The target is a NIPSNAP protein from Pseudomonadota: MSNSLWIHYARPRPHWYRLSETERREKQARWDQLAKQAIQAGAARIGVYHIRGQHDFQTVELWHFPDAEAAFAHWANLTAAAYNEWFAFSNNIGLPLENSAYEHAGS

The starting binder is an antibody Fv: VH: EVKLDETGGGLVQPGRPMKLSCVASGFTYLIPGYNWVRQSPEKGLEWVAQILKDGPKYETYYSDSVKGRFTISRDDSKSSVYLQMNNLRVEDMGIYYCTGLEGSIYYWGQGTSVTVSS VL: DVVMTQTPLSLPVSLGDQASISCRSSQSNSPNIIGEILRWYLQKPGQSPKVLIYKVSNPFSGVPDRFSGSGSGTDFTLKISRVEAEDLGVYFCSQTSLVSWTFGGGTKLEIK

Here is the predicted structure of the unmutated complex.
């Protein structure tokens, strides 16, 4: 059993800003519910931060998941809720160095 | 080894307050959630309250039977969770367990006994 | 609110018997892609509950392979292929949601 680091970089796509405030709140509420479900299942969101030092993304979230499968499941949940339509993102999954031989493909 | 140690139980008269404490140790990472769960012969296991941490924010949830009377709180610098119980009723009597979440597992303490009697 | 109904409430067995415990949820769990939240616990006399199975069918570390969990939707089952003396006690199922944690009433596994 290993604990996996999940690093989630994000930037809103330009068409995000064309939505009404009500539409943005509704979409964000759905993704927030998914985050809370992940936390209740054993994930830990350490924090959300504005990023400095690179240009591709605006924010970063740092999470621990029980394992890489749980991190991939959360990623899939966000995609199923159309997160990728509105946000450009990149994810890294960190494994403990002792388990690096078990690393599998990330995205 | 993960451990949770509850304290603060005892005998209390109906209508009076009591505060329970729980100290967590042996957890490797941030504990995203704590719960209080109570057990009585009549009702079995009964969830009481939950506190979740999401970044710097905390969210609390309560069973309907305790809303407005009980308050859950946590102090992460002391690895501790608390349950303030006000206006205790006889039906609140039981063994109170603290639980902490790590790795999809809720770990349980040994429990502290709360007796509500006139 | 979710109600978890366990059957039977008492299950007398002889050592070596197979045992089966049922848990039914009053609400169908829509698939939670992060994983199902159904867990099984064993509480031995004088002890707190300890996890046996999480995510419906995953045994916790150190749980013997004679324990297995199955089910989906509203119906879940815990099986013990050959009961040993250390398996005696009260078994609980539980289900978590954003606003609650619900337990079954318990099944006492005891010697005939």

Binder residues are marked HC (heavy chain) or LC (light chain) and numbered sequentially along each chain. Unmarked residues belong to the target. The site centres on a helix bearing K36, Q37, I39, Q40 and A41, followed by a turn at G42 and a strand bearing R45. At the start, Q40 takes hydrogen bonds from both antibody chains, while HC E59 and HC D54 form salt bridges with K36 and R45, respectively. All structures and outcomes here are computed predictions, plausible but untested by experiment.

## Variant 1

Where does the HC Y29N, LC L98G variant land relative to the starting design?

It is predicted to be on par, so the start remains the current lead. In CDR-H1, asparagine only grazes N3, against which tyrosine rested. In CDR-L3, glycine gives up leucine's packing with Q33, K36 and Q37 but keeps the backbone hydrogen bond to Q40. Neither large side chain appears essential here.

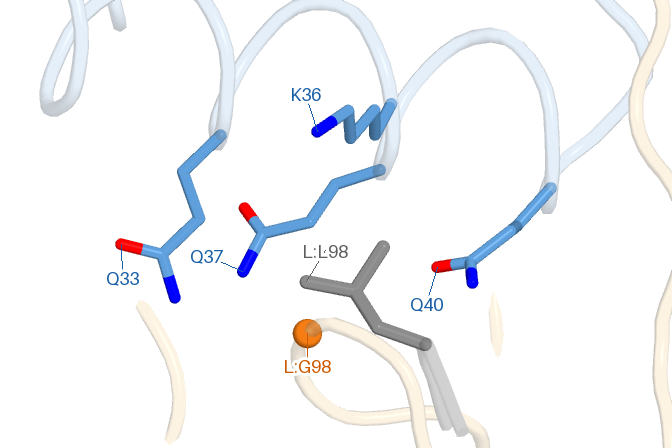
LC L98G beside Q33, K36, Q37 and Q40, with the old residue gray, the new one orange and the target blue. Throughout, dashed lines are the polar contacts of just the one model drawn; only those that persist from model to model count as bonds in the text.

## Variant 2

What happens to affinity when LC I34L and LC L98I are introduced?

Predicted affinity holds steady, and neither substitution is kept. LC L34 reaches A38, A73 and H74 from CDR-L1, where isoleucine had no lasting contact. LC I98 trades packing against K36 for Q40. Extra contact does not automatically improve a design.

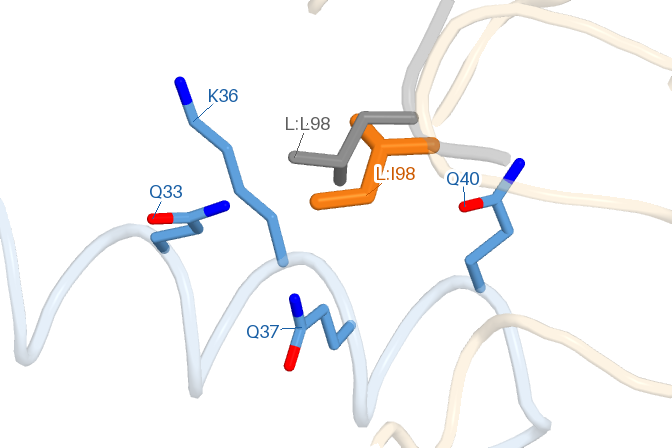
LC L98I beside Q33, K36, Q37 and Q40.

## Variant 3

What is the verdict on HC Y29L, HC L101E and HC G103D?

They are strongly detrimental in the model and are dropped. Previously, HC Y29 lay against N3, HC L101 against Q40 and G42, and HC G103 near P66. The variant cannot be placed reliably, so no new contacts explain the result. Burying two CDR-H3 carboxylates against an uncharged surface may be costly.

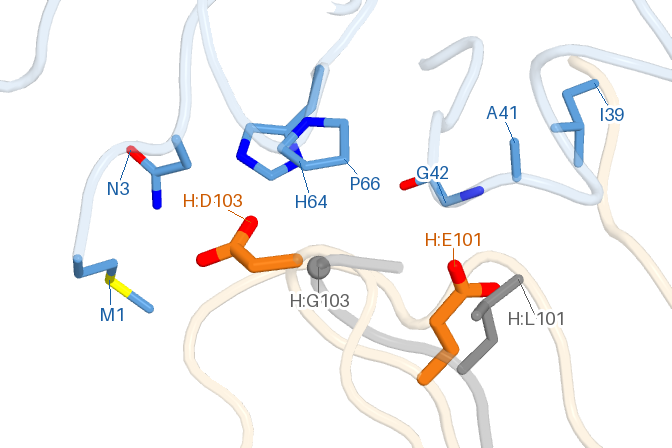
HC L101E and HC G103D with target residues including N3, G42 and P66.

## Variant 4

Where do HC L101P, HC S104D and LC I33M leave the design relative to the current lead?

It is predicted to fall far below, and the lead stands. In the lead, HC L101 covers Q40 and G42, HC S104 hydrogen-bonds to the A41 backbone, and LC I33 skims N77. The variant has no dependable binding geometry. Proline might distort CDR-H3, or aspartate might suit the helix end poorly.

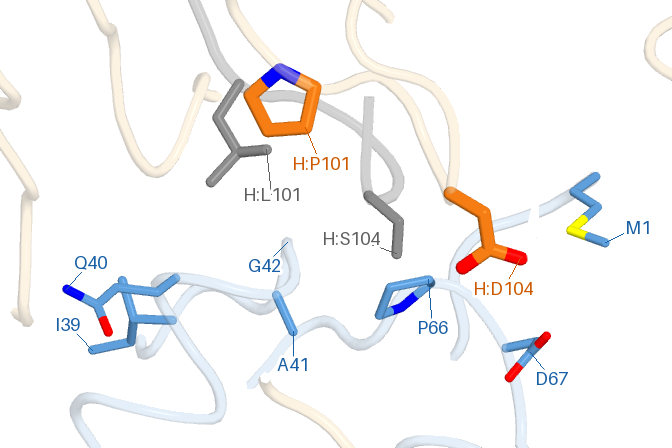
HC S104D and HC L101P with target residues including Q40, A41 and G42.

## Variant 5

How does affinity respond to HC L30I and HC S104G?

It is expected to stay about level, leaving the lead unchanged. HC I30 only brushes A44, where leucine packed, and glycine lacks the hydroxyl that bonded to the A41 backbone. Both interactions seem dispensable, so losing that bond is unlikely by itself to explain variant 4.

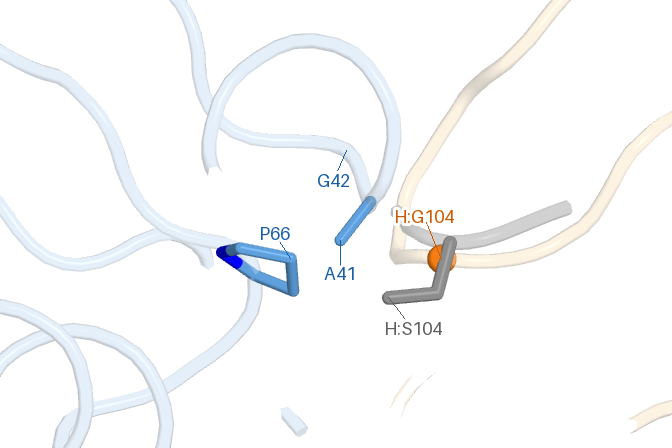
HC S104G beside A41, G42 and P66.

## Variant 6

What is the verdict on HC D54N with HC G103F?

The pair is predicted to be detrimental and is set aside. In CDR-H2, asparagine still lies against I39, but the salt bridge to R45 becomes a hydrogen bond. Phenylalanine adds packing with M1, N3 and P66. The lost charge pairing may outweigh that gain, although the ring itself could fit poorly.

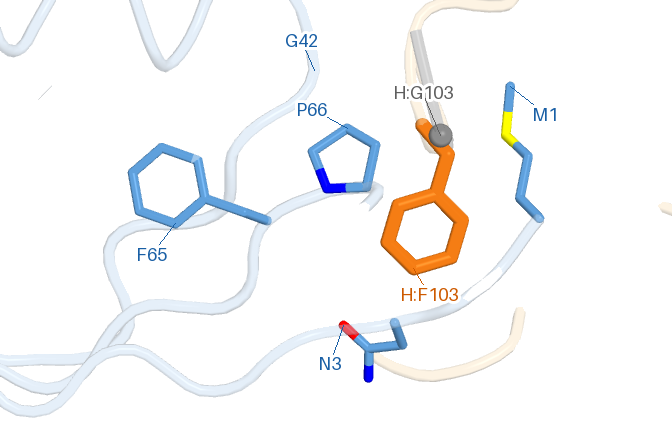
HC G103F with target residues including M1, N3 and P66.

## Variant 7

Where does the HC Q50Y, HC G55S, LC N32A variant land against the current lead?

It is modelled far below, with no trustworthy placement, and is discarded. In the lead, HC Q50 hydrogen-bonds to Q40, HC G55 pairs backbone to backbone with R45, and LC N32 grazes N77. Tyrosine could crowd Q40, and serine could disfavor a backbone shape that glycine allows, but neither cause is isolated.

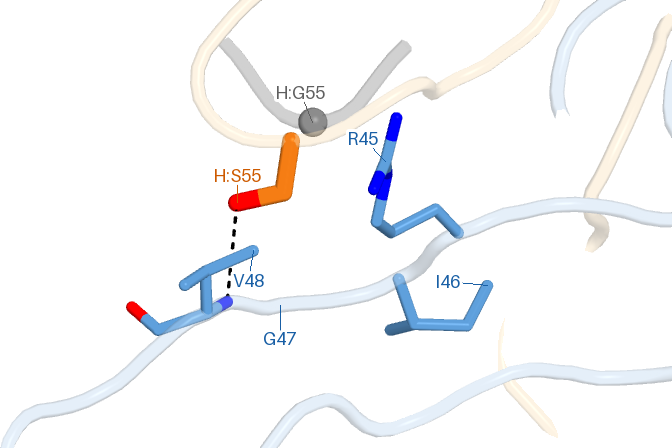
HC G55S beside R45, I46, G47 and V48.

## Variant 8

What happens to affinity with HC G33I and LC N32D?

Predicted affinity rises, and this variant becomes the current lead. In CDR-H1, isoleucine settles against I39 and Q40, where glycine made no lasting contact. LC D32 loses asparagine's faint touch on N77. New hydrophobic burial plausibly drives the gain, even though HC L101 stops packing against Q40 and HC S104 and HC Y106 lose their hydrogen bonds to the target backbone.

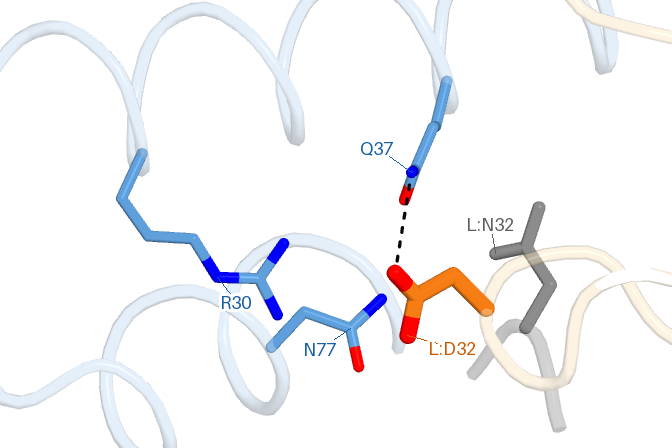
LC N32D shown with R30, Q37 and N77.

## Variant 9

What is the verdict on HC L52Y and HC K57T?

These CDR-H2 substitutions are computed to be detrimental and are not kept. Tyrosine meets K36 and I39 just as leucine did, and HC position 57 has no steady contact before or after. The contacts do not explain the decline.

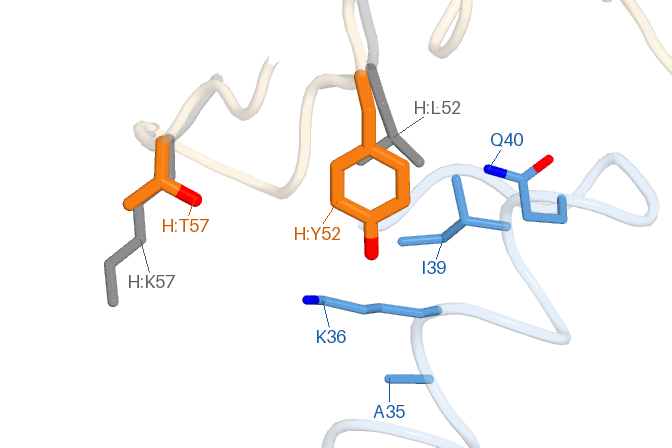
HC L52Y and HC K57T shown with A35, K36, I39 and Q40.

## Variant 10

Where does the HC G103L, LC I33Y variant stand relative to the current lead?

It is predicted to rank above it, and both substitutions carry forward. Leucine reaches M1 and N3 from a position that had only skimmed the target. Tyrosine gives a previously idle CDR-L1 position a contact with Q37, and HC S104 regains its bond to A41. Both larger side chains probably fill open space, though their contributions cannot be separated.

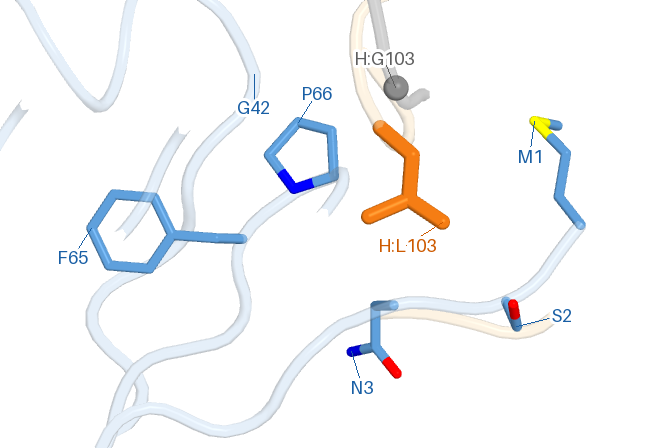
HC G103L with target residues including M1, N3 and P66.

## Variant 11

What do HC Y106W and LC L98Y do to affinity?

Modelled affinity falls, so the lead stands. LC Y98 keeps leucine's packing with K36, adds packing with Q40 and hydrogen-bonds to both. However, HC W106 loses tyrosine's light touch on Q40, and LC I37 comes away from A41. The added bulk may unsettle neighboring loops, but the contacts give no clear cause.

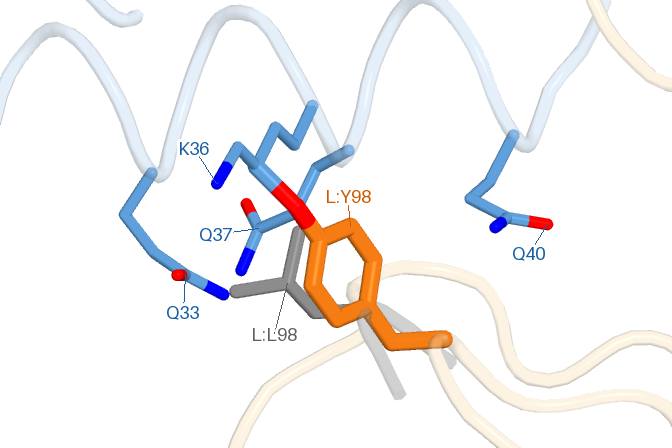
LC L98Y beside Q33, K36, Q37 and Q40.

## Variant 12

What is the verdict on LC I34P, LC E36Y and LC T96S?

They are predicted to be beneficial and form the new lead. Where glutamate hardly reached A41, LC Y36 lies against A41, P66, D67 and A70, hydrogen-bonding to D67 and the A70 backbone. It also removes a negative charge near acidic D67 and E69, and is the likeliest contributor. LC position 34 stays off the target, though proline may shape CDR-L1, since LC D32 and LC Y33 gain contacts. LC S96 gives up threonine's hydrogen bond to Q40.

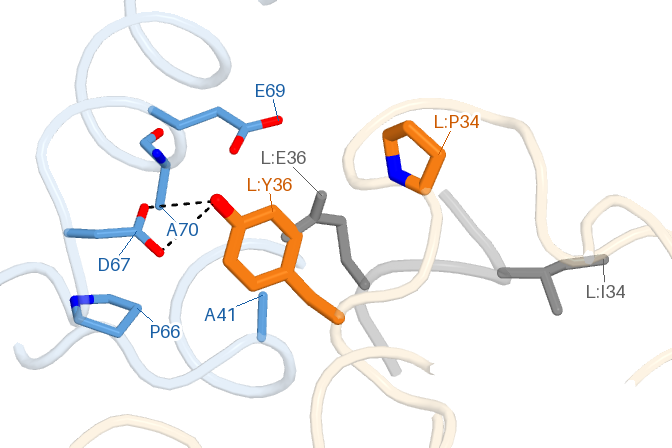
LC E36Y and LC I34P shown with A41, P66, D67, E69 and A70.

## Variant 13

Where does the HC L52F, HC I105V variant land relative to the current lead?

It is computed to be on par and is not adopted. Phenylalanine keeps leucine's contact with I39 and adds K36, while valine newly reaches M1. A ring seems tolerable at HC position 52, so variant 9 may have suffered from the tyrosine hydroxyl or from HC K57T.

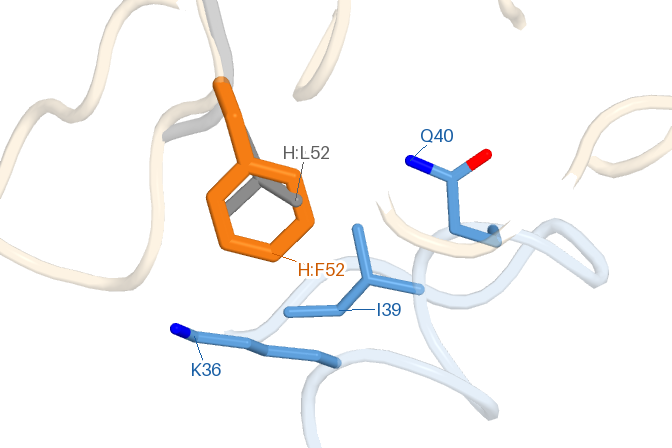
HC L52F beside K36, I39 and Q40.

## Variant 14

What happens to affinity when HC L30V and HC D54H are introduced?

Affinity is predicted to fall, and both are dropped. Histidine rests against K36, abandoning aspartate's I39 contact and R45 salt bridge, and the neighboring HC G55 backbone bond also disappears. Valine loses leucine's slight contact with that strand. Together with variant 6, this suggests that R45 favors an acidic partner.

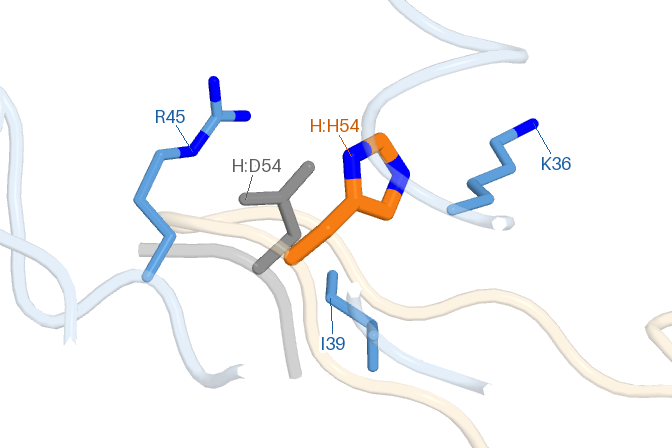
HC D54H beside K36, I39 and R45.

## Variant 15

What is the verdict on HC Y29F with LC Y36M?

The prediction is detrimental, so both tyrosines stay. Phenylalanine retains H64 but loses the packing and hydrogen bond with N3. Methionine keeps only A41, giving up P66, D67 and A70, and the salt bridge from LC K55 to E69 breaks. Because variant 1 tolerated replacing HC Y29, the LC substitution is the stronger suspect.

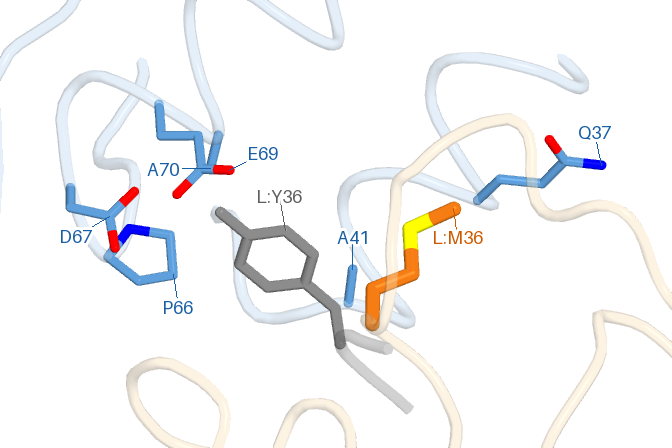
LC Y36M with target residues including A41, P66, D67 and A70.

## Variant 16

Where do LC P31S and LC V99Q place the design against the current lead?

It is predicted to be about level, and the lead is retained. Neither original residue steadily contacts the target, and serine and glutamine merely brush Q37 and Q40, respectively. Both positions appear peripheral.

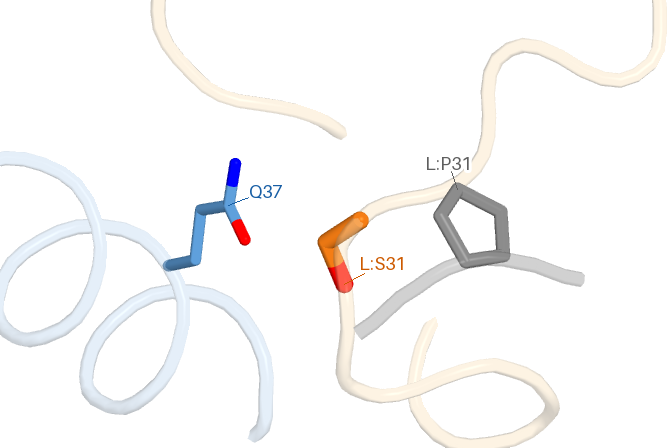
LC P31S near Q37, with the old binder laid onto the new pose.

## What the predictions favor

The best design overall is variant 12, predicted to be far better than the start. It carries HC G33I, HC G103L, LC N32D, LC I33Y, LC I34P, LC E36Y and LC T96S.

Its sequence is: VH: EVKLDETGGGLVQPGRPMKLSCVASGFTYLIPIYNWVRQSPEKGLEWVAQILKDGPKYETYYSDSVKGRFTISRDDSKSSVYLQMNNLRVEDMGIYYCTGLELSIYYWGQGTSVTVSS VL: DVVMTQTPLSLPVSLGDQASISCRSSQSNSPDYPGYILRWYLQKPGQSPKVLIYKVSNPFSGVPDRFSGSGSGTDFTLKISRVEAEDLGVYFCSQSSLVSWTFGGGTKLEIK

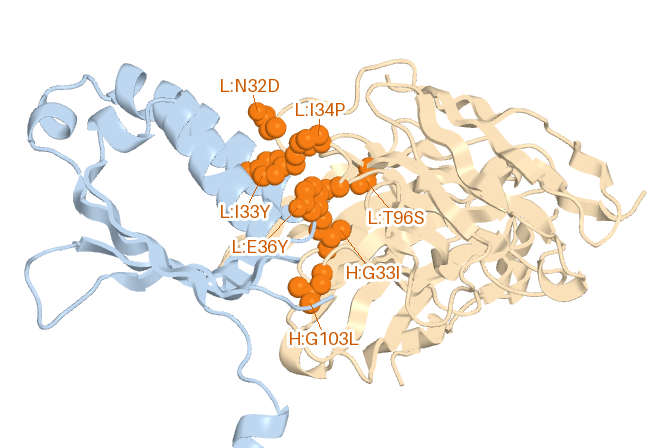
The final complex, with the target pale blue, the binder pale orange and side chains that differ from the start as orange spheres.

The predictions favor a polar framework around the central helix and strand: acidic HC D54 and HC E59 facing R45 and K36, HC G55 pairing with the R45 backbone, and HC Q50 and the LC S97 backbone bonding to Q40. They also favor aliphatic side chains at HC 33, against I39 and Q40, and at HC 103, against N3 and P66.

In CDR-L1, tyrosines supply both packing and hydrogen bonds. LC Y33 spans the helices bearing Q37 and H74, while LC Y36 covers P66, D67 and A70, with basic LC K55 pairing with D67 and E69. These preferences are inferred from substitutions made in groups.

The predictions argue against removing the HC D54 charge or the LC Y36 ring. More tentatively, they disfavor acids at HC 101, 103 and 104, proline at HC 101, and larger residues at HC 50 and 55. Added contacts alone are no assurance of higher predicted affinity.